# A nanobody against a bacterial DUF2442 domain protein

The surface this nanobody covers on its target, a bacterial DUF2442 domain-containing protein, includes an exposed strand edge, the nonpolar side chains around it, and a patch of proline and phenylalanine near the C-terminus. All structures and outcomes here come from prediction, and real binding may differ.

Target sequence: MPSLVAVSALPSYYLQVSYEDGTTGKVNLSHLVGQGVFSAWQDVSFFNQVKVGEFGELTWGQGIDLCPDALYLQLTGKSPEEVFPGSSLNSHA

Starting nanobody: QVQLQESGGGLVQAGGSLRLSCAASGSTISGNMVTWYRQAPGKQREWVATMTSDGTILYASSVEGRFTLSRDNAKNTVYLQMNSLKPEDTAVYYCNLVIDIVSYWGQGTQVTVSS

Co-folded model of the target and the binder:
């Protein structure tokens, strides 16, 4: 899997993301705002604090994380077999 | 509220077996991506195995043939069966559930493999 290298908040609950393979994209999170732990995003200054965490995740801390791998698949339309580290075990011997 | 509880860790001799469990509440595991990671002291977190949303199972090369993922939908639980354990498998094992792009983590369970 390409690693997430950058994330920044944009207006209207979008994020801009960049991956090490040069992939970039925007994701709309507005549909989550106010639901459960995402009620914290109603404070826009908190939403803007998103960062790449210690494990390469998109995180706001406090248990509020997004999966960079799932987002990569969503942005690129690729299959899991194409992007997970173990995929080479199935086809390239 | 989505919560994950890992269990099944412990101390085992090399060559032994353990079965880790990751039980979810507040959402179903079926149809969502579940991943096991592990982290040994002083090392980066390492991917171990993933069950994708469509049920495809992928393993890291370091554990393939020794570890098996499975799911029990009635118990809303994913299992990691770990056989032929090695001292190098010593780590805290974390369960990660991804719903859409949102990531939920368990607290981790310690696995210690003595030589």
């Amino acid at each position: 899997m390409p690693s997430l290298v950058a994330v920044s908040a944009l207006p209207s609950y979008y994020l801009q993301v960049s991956y090490e393979d040069g992939t970039t994209g925007k994701v709309n999170l507005s549909h989550l705002v106010g639901q459960g732990v995402f009620s914290a995003w109603q404070d826009v200054s908190f939403f803007n604090q998103v960062k790449v965490g210690e494990f390469g995740e998109l995180t706001w801390g406090q248990g509020i994380d997004l999966c960079p791998d799932a987002l990569y698949l969503q942005l690129t339309g690729k299959s899991p077999e194409e992007v997970f580290p173990g995929s080479s075990l199935n086809s390239h011997a | 509220q989505v919560q994950l509880q890992e269990s099944g860790g412990g101390l085992v001799q090399a060559g032994g077996s353990l079965r880790l469990s990751c039980a979810a509440s507040g959402s179903t595991i079926s149809g969502n991506m579940v991943t096991w990671y592990r982290q040994a002291p002083g090392k980066q977190r390492e991917w171990v195995a993933t069950m994708t949303s469509d049920g495809t199972i992928l393993y890291a090369s370091s554990v393939e043939g020794r570890f098996t993922l499975s799911r029990d939908n009635a118990k809303n639980t994913v299992y990691l069966q770990m056989n032929s354990l090695k001292p190098e498998d010593t780590a805290v094992y974390y369960c990660n559930l991804v719903i859409d792009i949102v990531s939920y983590w368990g607290q981790g369970t310690q696995v210690t493999v003595s030589s």

Numbering is sequential along each chain, with no antibody scheme. Initially, the binder's CDR3 runs beside target Asp65, Leu66 and Cys67, while its CDR2 and framework Trp47 cover the patch formed by target Pro80, Phe84 and Pro85. Each trial mutates the incumbent, the best binder so far.

Trial 1. D100S and I101D, both in CDR3, reduce predicted binding. Binder Ile101 packs against target Leu66, Ala70 and Leu71, whereas Asp100 only grazes the surface. The variant cannot be placed reliably, perhaps because aspartate is costly to bury among nonpolar groups. The starting design stays.

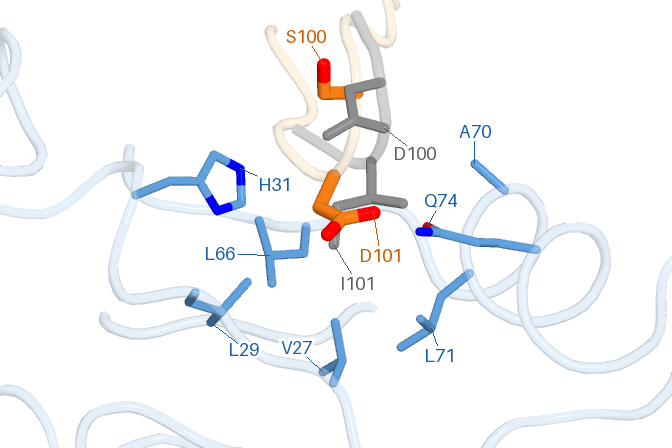
I101D and D100S, laid onto the earlier pose near target Leu66, Ala70 and Leu71, with old side chains gray, new ones orange and target residues blue. Dashes in these pictures mark polar contacts in a single prediction; only those that persist from model to model count as bonds in the text.

Trial 2. For I101L with S103M, the prediction is an improvement. Binder Leu101 keeps the backbone hydrogen bond to target Cys67 and the packing on Ala70 and Leu71, but leaves Leu66. Met103, like the serine, bonds backbone to backbone with target Asp65 and lies along Asp65 to Cys67, where its longer side chain may cover more surface. The pose shifts: binder Asp100 gains a hydrogen bond to target His31, and binder Leu58 leaves target Pro80. Both mutations are carried forward.

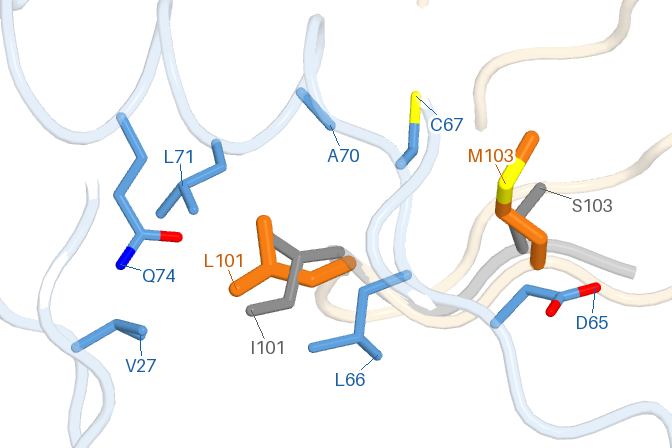
I101L and S103M beside target Asp65, Leu66, Cys67, Ala70 and Leu71.

Trial 3. Set against the incumbent, the I57T, M103R variant is predicted to bind far less well. Binder Ile57, in CDR2, has no steady contact, so suspicion falls on replacing Met103 with a bulky, charged group beside the target strand. No dependable pose emerges to test this, and the pair is dropped.

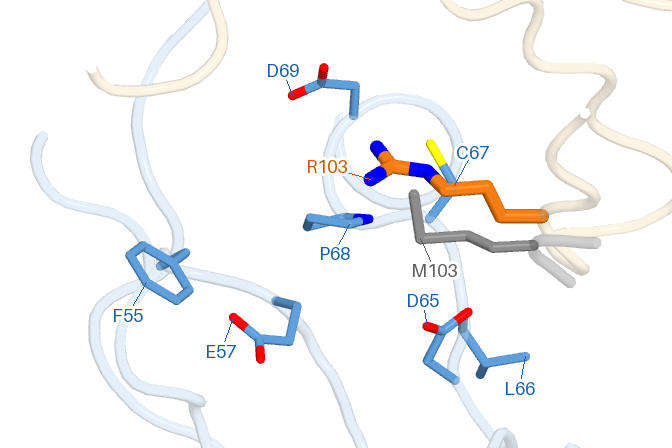
M103R near target Glu57, Asp65, Leu66 and Cys67.

Trial 4. D54L and L101K sharply reduce predicted binding. Removing binder Asp54 should relieve repulsion from target Glu81, but lysine brings a charge to the position that packs on target Ala70 and Leu71. The model settles on no pose, plausibly for that reason, and neither mutation is kept.

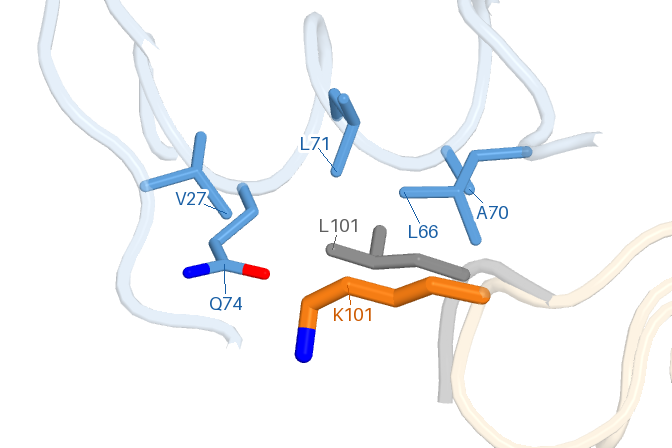
L101K near target Leu66, Ala70 and Leu71.

Trial 5. The computed verdict on G55P with L101G is a large setback. Glycine removes the side chain that covers target Ala70 and Leu71, while proline may strain CDR2 at binder position 55, which has no steady contact. Either could explain the lack of a reliable pose. The incumbent stands.

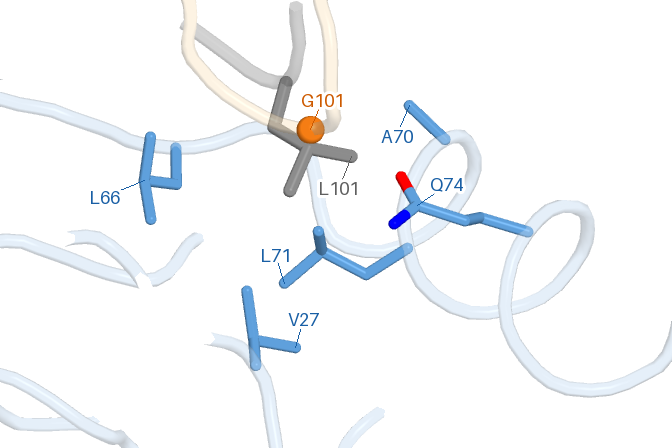
L101G near target Leu66, Ala70 and Leu71.

Trial 6. The M33I, V102I variant is expected to be far inferior to the incumbent. Binder Met33, in CDR1, just brushes target Cys67, and Val102 packs on target Phe38 and Leu66. Both replacements are conservative, and the contacts do not explain why the pose becomes uncertain, though space at 102 may be tight. Both are discarded.

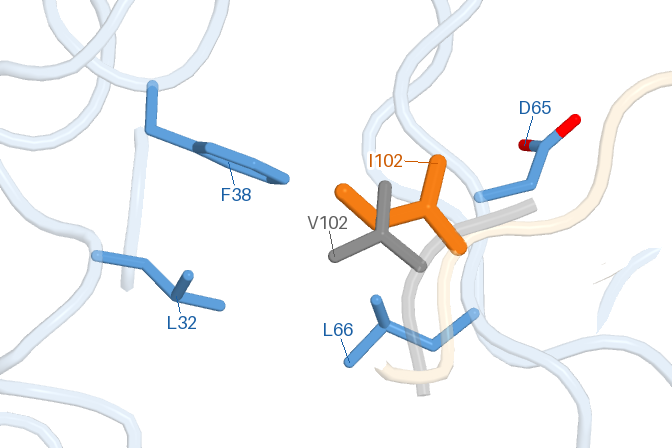
V102I near target Leu32, Phe38 and Leu66.

Trial 7. D100N and V102F lower predicted binding. Asparagine removes the charge from the binder residue that bonds to target His31, and phenylalanine may crowd target Phe38 and Leu66. With no trustworthy pose, these effects cannot be separated. Neither mutation is retained.

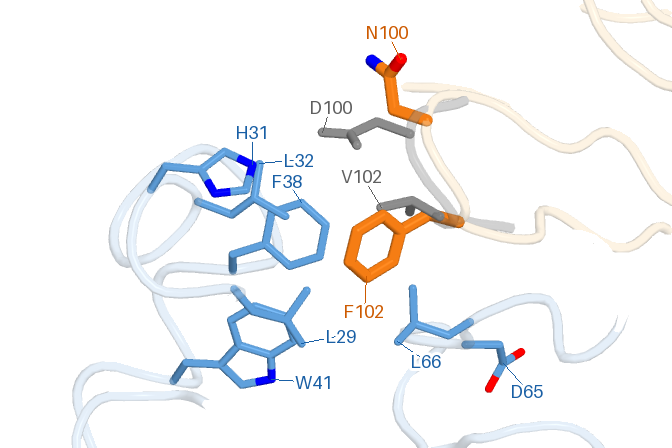
V102F and D100N near target His31, Phe38 and Leu66.

Trial 8. For G55K with L58F, both in CDR2, the forecast is a large improvement. Binder Leu58 packs only on target Phe84, whereas Phe58 also reaches Pro80 and Glu81, and binder Trp47 gains packing on target Pro85. A broad aromatic ring suits proline and phenylalanine neighbours, making it the likelier cause. Lys55 makes no steady contact, though an indirect contribution is possible. The variant becomes the incumbent.

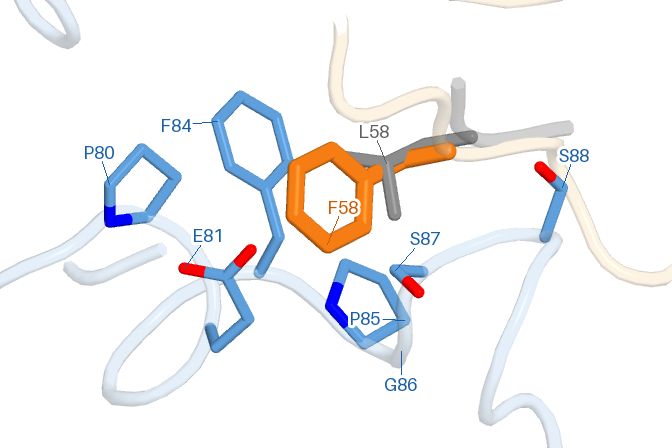
L58F near target Pro80, Glu81, Phe84 and Pro85.

Trial 9. Against this incumbent, F58K with V102Y is predicted to be much weaker. Lysine removes the binder's ring from target Pro80, Glu81 and Phe84, and tyrosine puts a large group where valine fits against target Phe38 and Leu66. Both contact regions may suffer, and no credible pose remains. The pair is set aside.

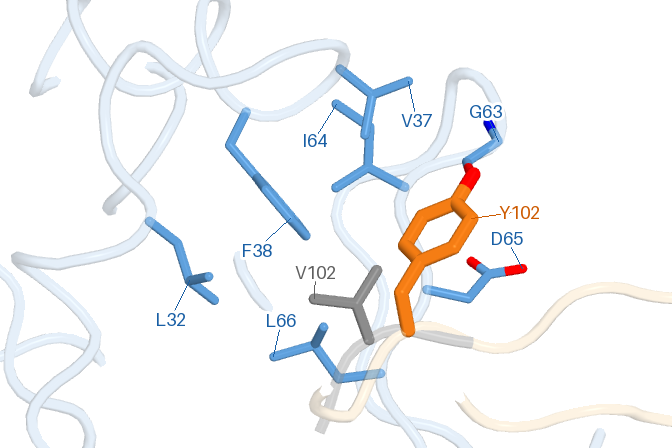
V102Y near target Leu32, Phe38 and Leu66.

Trial 10. V98F and Y104L, in CDR3, greatly reduce modelled binding. Binder Val98 rests on target Cys67, where a ring may not fit. Tyr104 hardly reaches target Phe38 but could support its own loop. The variant has no well-defined pose and is not kept.

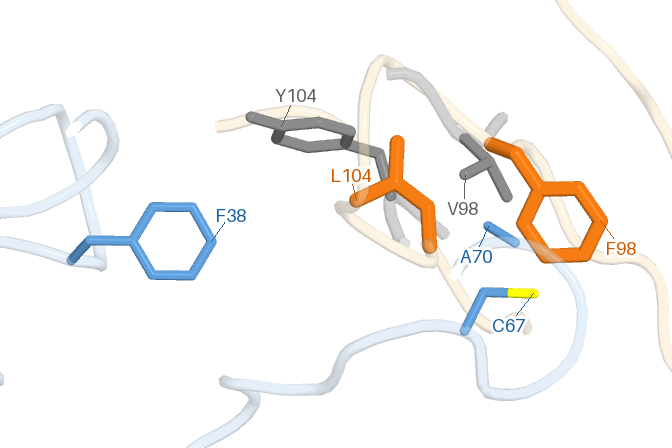
V98F and Y104L near target Phe38, Cys67 and Ala70.

Trial 11. The predicted result of T50V with F58D is a large setback. Binder Val50 loses threonine's contact with target Phe84, and Asp58 keeps only Phe84 of the ring's partners. The pose shifts: binder Thr52 and Asp54 gain packing, but Trp47 leaves target Phe84 and Pro85, and binder Thr56 loses a hydrogen bond to target Glu81. A small acid seems a poor cover for this greasy patch with a neighbouring glutamate. The incumbent stays.

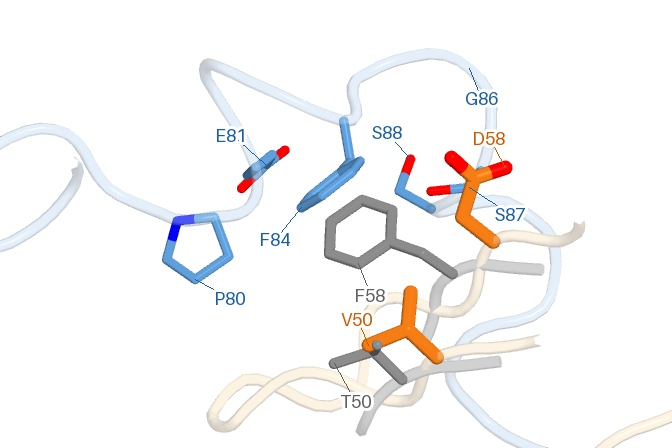
F58D and T50V near target Pro80, Glu81 and Phe84.

Trial 12. The T52L, T56Q variant is expected to bind better than the incumbent. Binder Leu52 still packs on target Pro80, with a more hydrophobic side chain, and Gln56 maintains the hydrogen bond to target Glu81. Binder Asp54 no longer sits close to that like charge, and Met33 now packs on target Cys67. The gain may combine these adjustments, and both mutations are adopted.

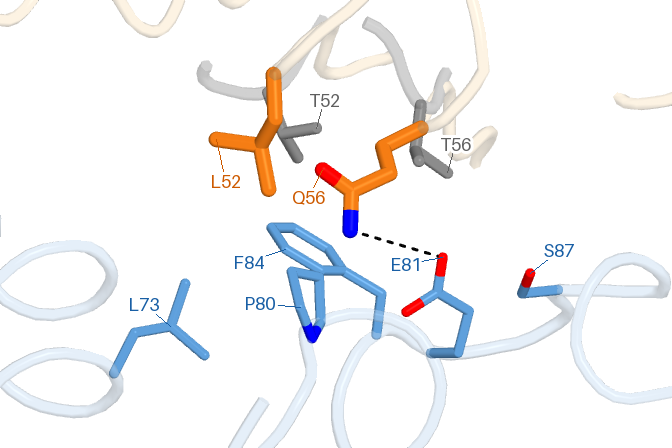
T52L and T56Q near target Leu73, Pro80, Glu81 and Phe84.

Trial 13. F58R and M103N cut predicted binding severely. Binder Phe58 by now packs on target Ser87 as well as Pro80, Glu81 and Phe84, and Met103 lines the target strand. No reliable pose survives their replacement, suggesting that polar groups substitute poorly at one or both sites. The pair is dropped.

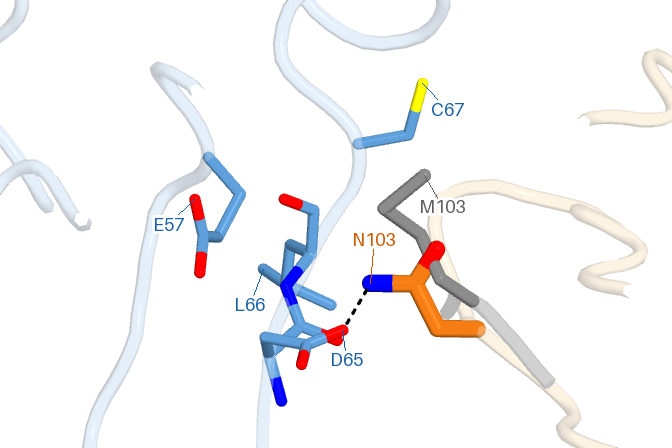
M103N near target Glu57, Asp65, Leu66 and Cys67.

Trial 14. T50M with M103K comes out as a large computed setback. Methionine may be too long where binder Thr50 meets target Phe84. Lysine at 103 might be expected to favor target Asp65, yet, as with the arginine variant, the model finds no convincing pose. Neither mutation is kept.

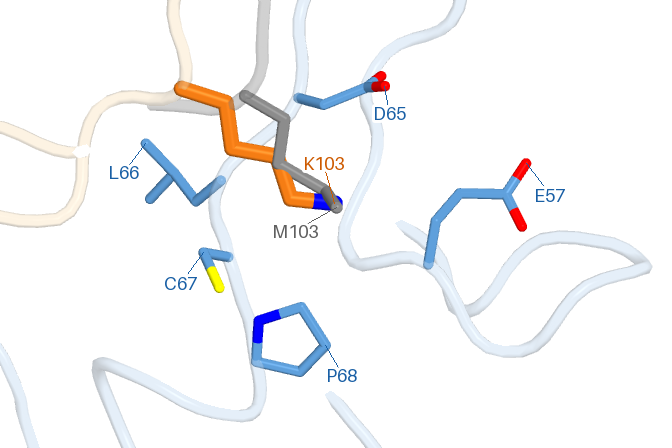
M103K near target Glu57, Asp65, Leu66 and Cys67.

Trial 15. Compared with the incumbent, I57Q with V98L is predicted to be far inferior. Binder Ile57 has no steady target contact, while Val98 packs on target Cys67. The pose becomes uncertain, perhaps because leucine fits poorly there, although an effect of glutamine on CDR2 cannot be excluded. Both are discarded.

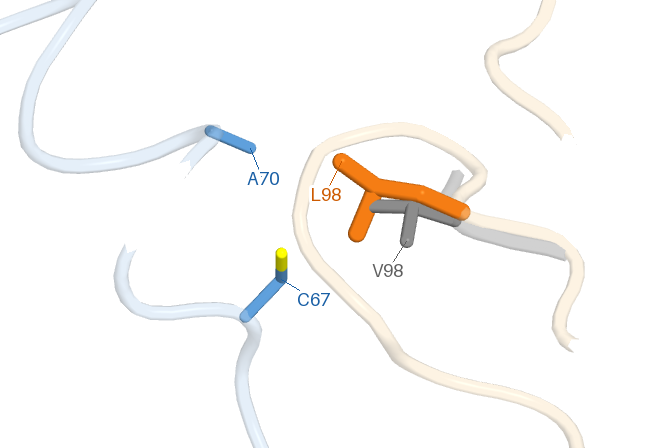
V98L, laid onto the earlier pose near target Cys67 and Ala70.

Trial 16. Q56Y and D100E reduce expected binding. Binder Tyr56 packs on target Pro80 and Glu81 but forfeits the hydrogen bond to Glu81. The longer Glu100 loses aspartate's bond to target His31 and only skims His31 and Leu32. The new packing, including binder Leu52 on target Phe84, apparently does not repay the lost bonds. The incumbent holds.

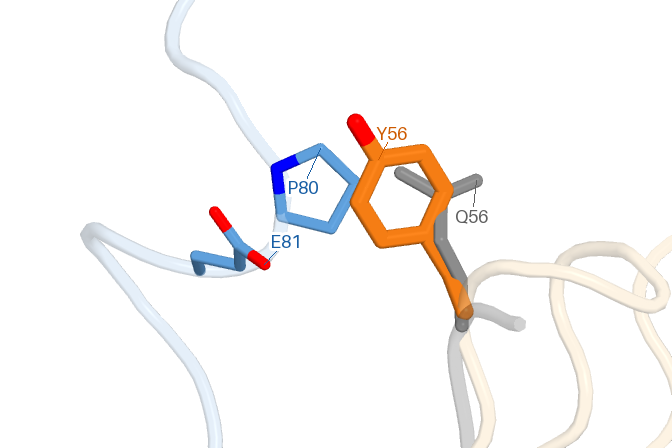
Q56Y beside target Pro80 and Glu81.

Trial 17. For T50V with L101K, the prediction is a large setback, with no dependable pose. Valine removes the hydroxyl of binder Thr50 beside target Phe84, and lysine again brings charge toward target Ala70 and Leu71. Each has already appeared in a poorly performing pair, so neither can be singled out. Neither is retained.

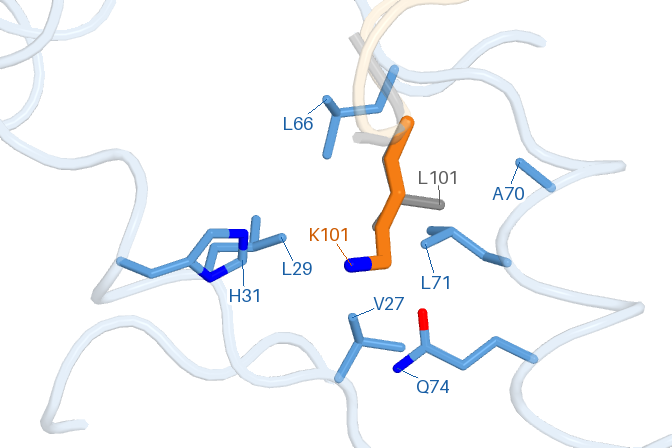
L101K near target Leu66, Ala70 and Leu71.

Trial 18. The Q56T, L101I variant, which restores two starting residues, is predicted to fall far below the incumbent. Binder Ile101 regains target Leu66 and keeps its other contacts, but Thr56 now scarcely reaches target Glu81. Binder Asp100 loses its bond to target His31, and Met33 its packing on target Cys67. Framework Tyr37 and Gln44 gain contacts with the target's C-terminal tail, apparently without compensating. Threonine bonded to Glu81 in an earlier design, so its fit seems to depend on its neighbours. The pair is dropped.

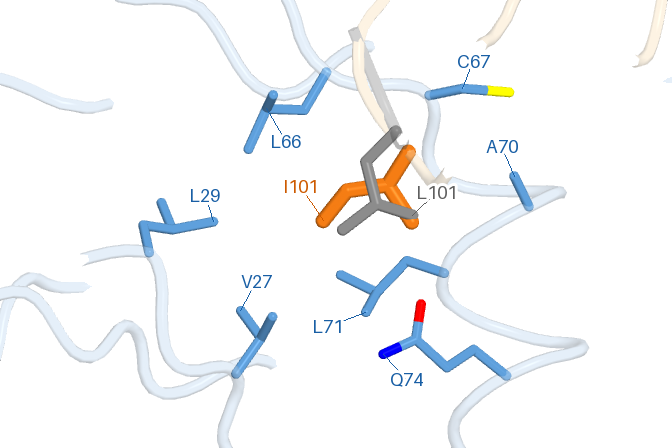
L101I near target Leu66, Cys67, Ala70 and Leu71.

Trial 19. V98I and D100P weaken predicted binding. Binder Ile98 still packs on target Cys67, and Leu52 gains target Phe84. Pro100, however, gives up the hydrogen bond and packing with target His31 and only grazes Ala70, which is the likelier cost. The incumbent is unchanged.

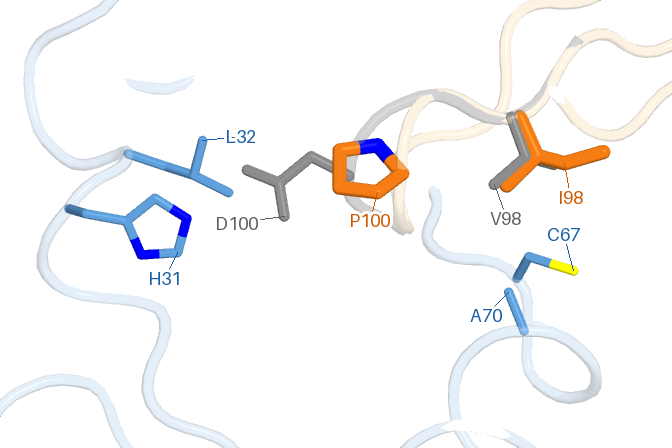
V98I and D100P near target His31, Leu32, Cys67 and Ala70.

The best design is the variant from trial 12, carrying T52L, G55K, T56Q, L58F, I101L and S103M. It is predicted to bind far better than the start, with a confidently modelled interface.

Final nanobody: QVQLQESGGGLVQAGGSLRLSCAASGSTISGNMVTWYRQAPGKQREWVATMLSDKQIFYASSVEGRFTLSRDNAKNTVYLQMNSLKPEDTAVYYCNLVIDLVMYWGQGTQVTVSS

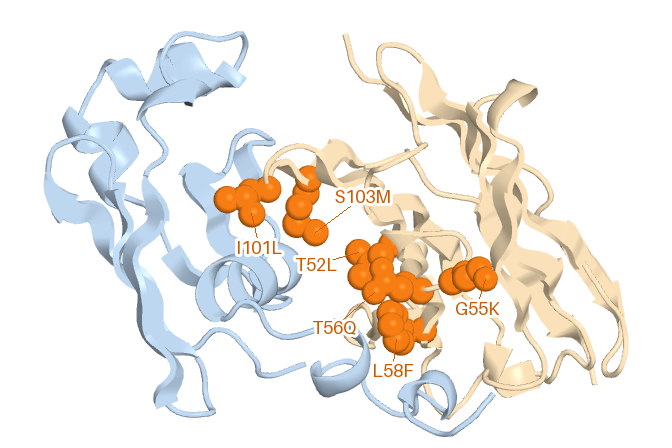
The final complex, with the target pale blue, the binder pale orange and side chains that differ from the start as orange spheres.

The predictions favor a binder that holds two regions of this target, although paired mutations leave each individual preference an inference. At the strand edge, binder positions 101 and 103 form backbone hydrogen bonds to target Cys67 and Asp65. Leucine suits 101, over target Ala70 and Leu71, and methionine suits 103. Compact valines are favored at 98, on target Cys67, and at 102, on target Phe38 and Leu66. Aspartate at 100 supplies the hydrogen bond to target His31.

At the patch around target Pro80 and Phe84, the predictions favor an aromatic ring at binder position 58, flanked by Trp47, Thr50 and Leu52, with Gln56 bonding to target Glu81. Framework Arg45 and Trp105 add packing on target Phe55. They disfavor charged residues at binder positions 58, 101 and 103, larger side chains at 98 and 102, and exchanges that sacrifice the hydrogen bonds to target His31 and Glu81.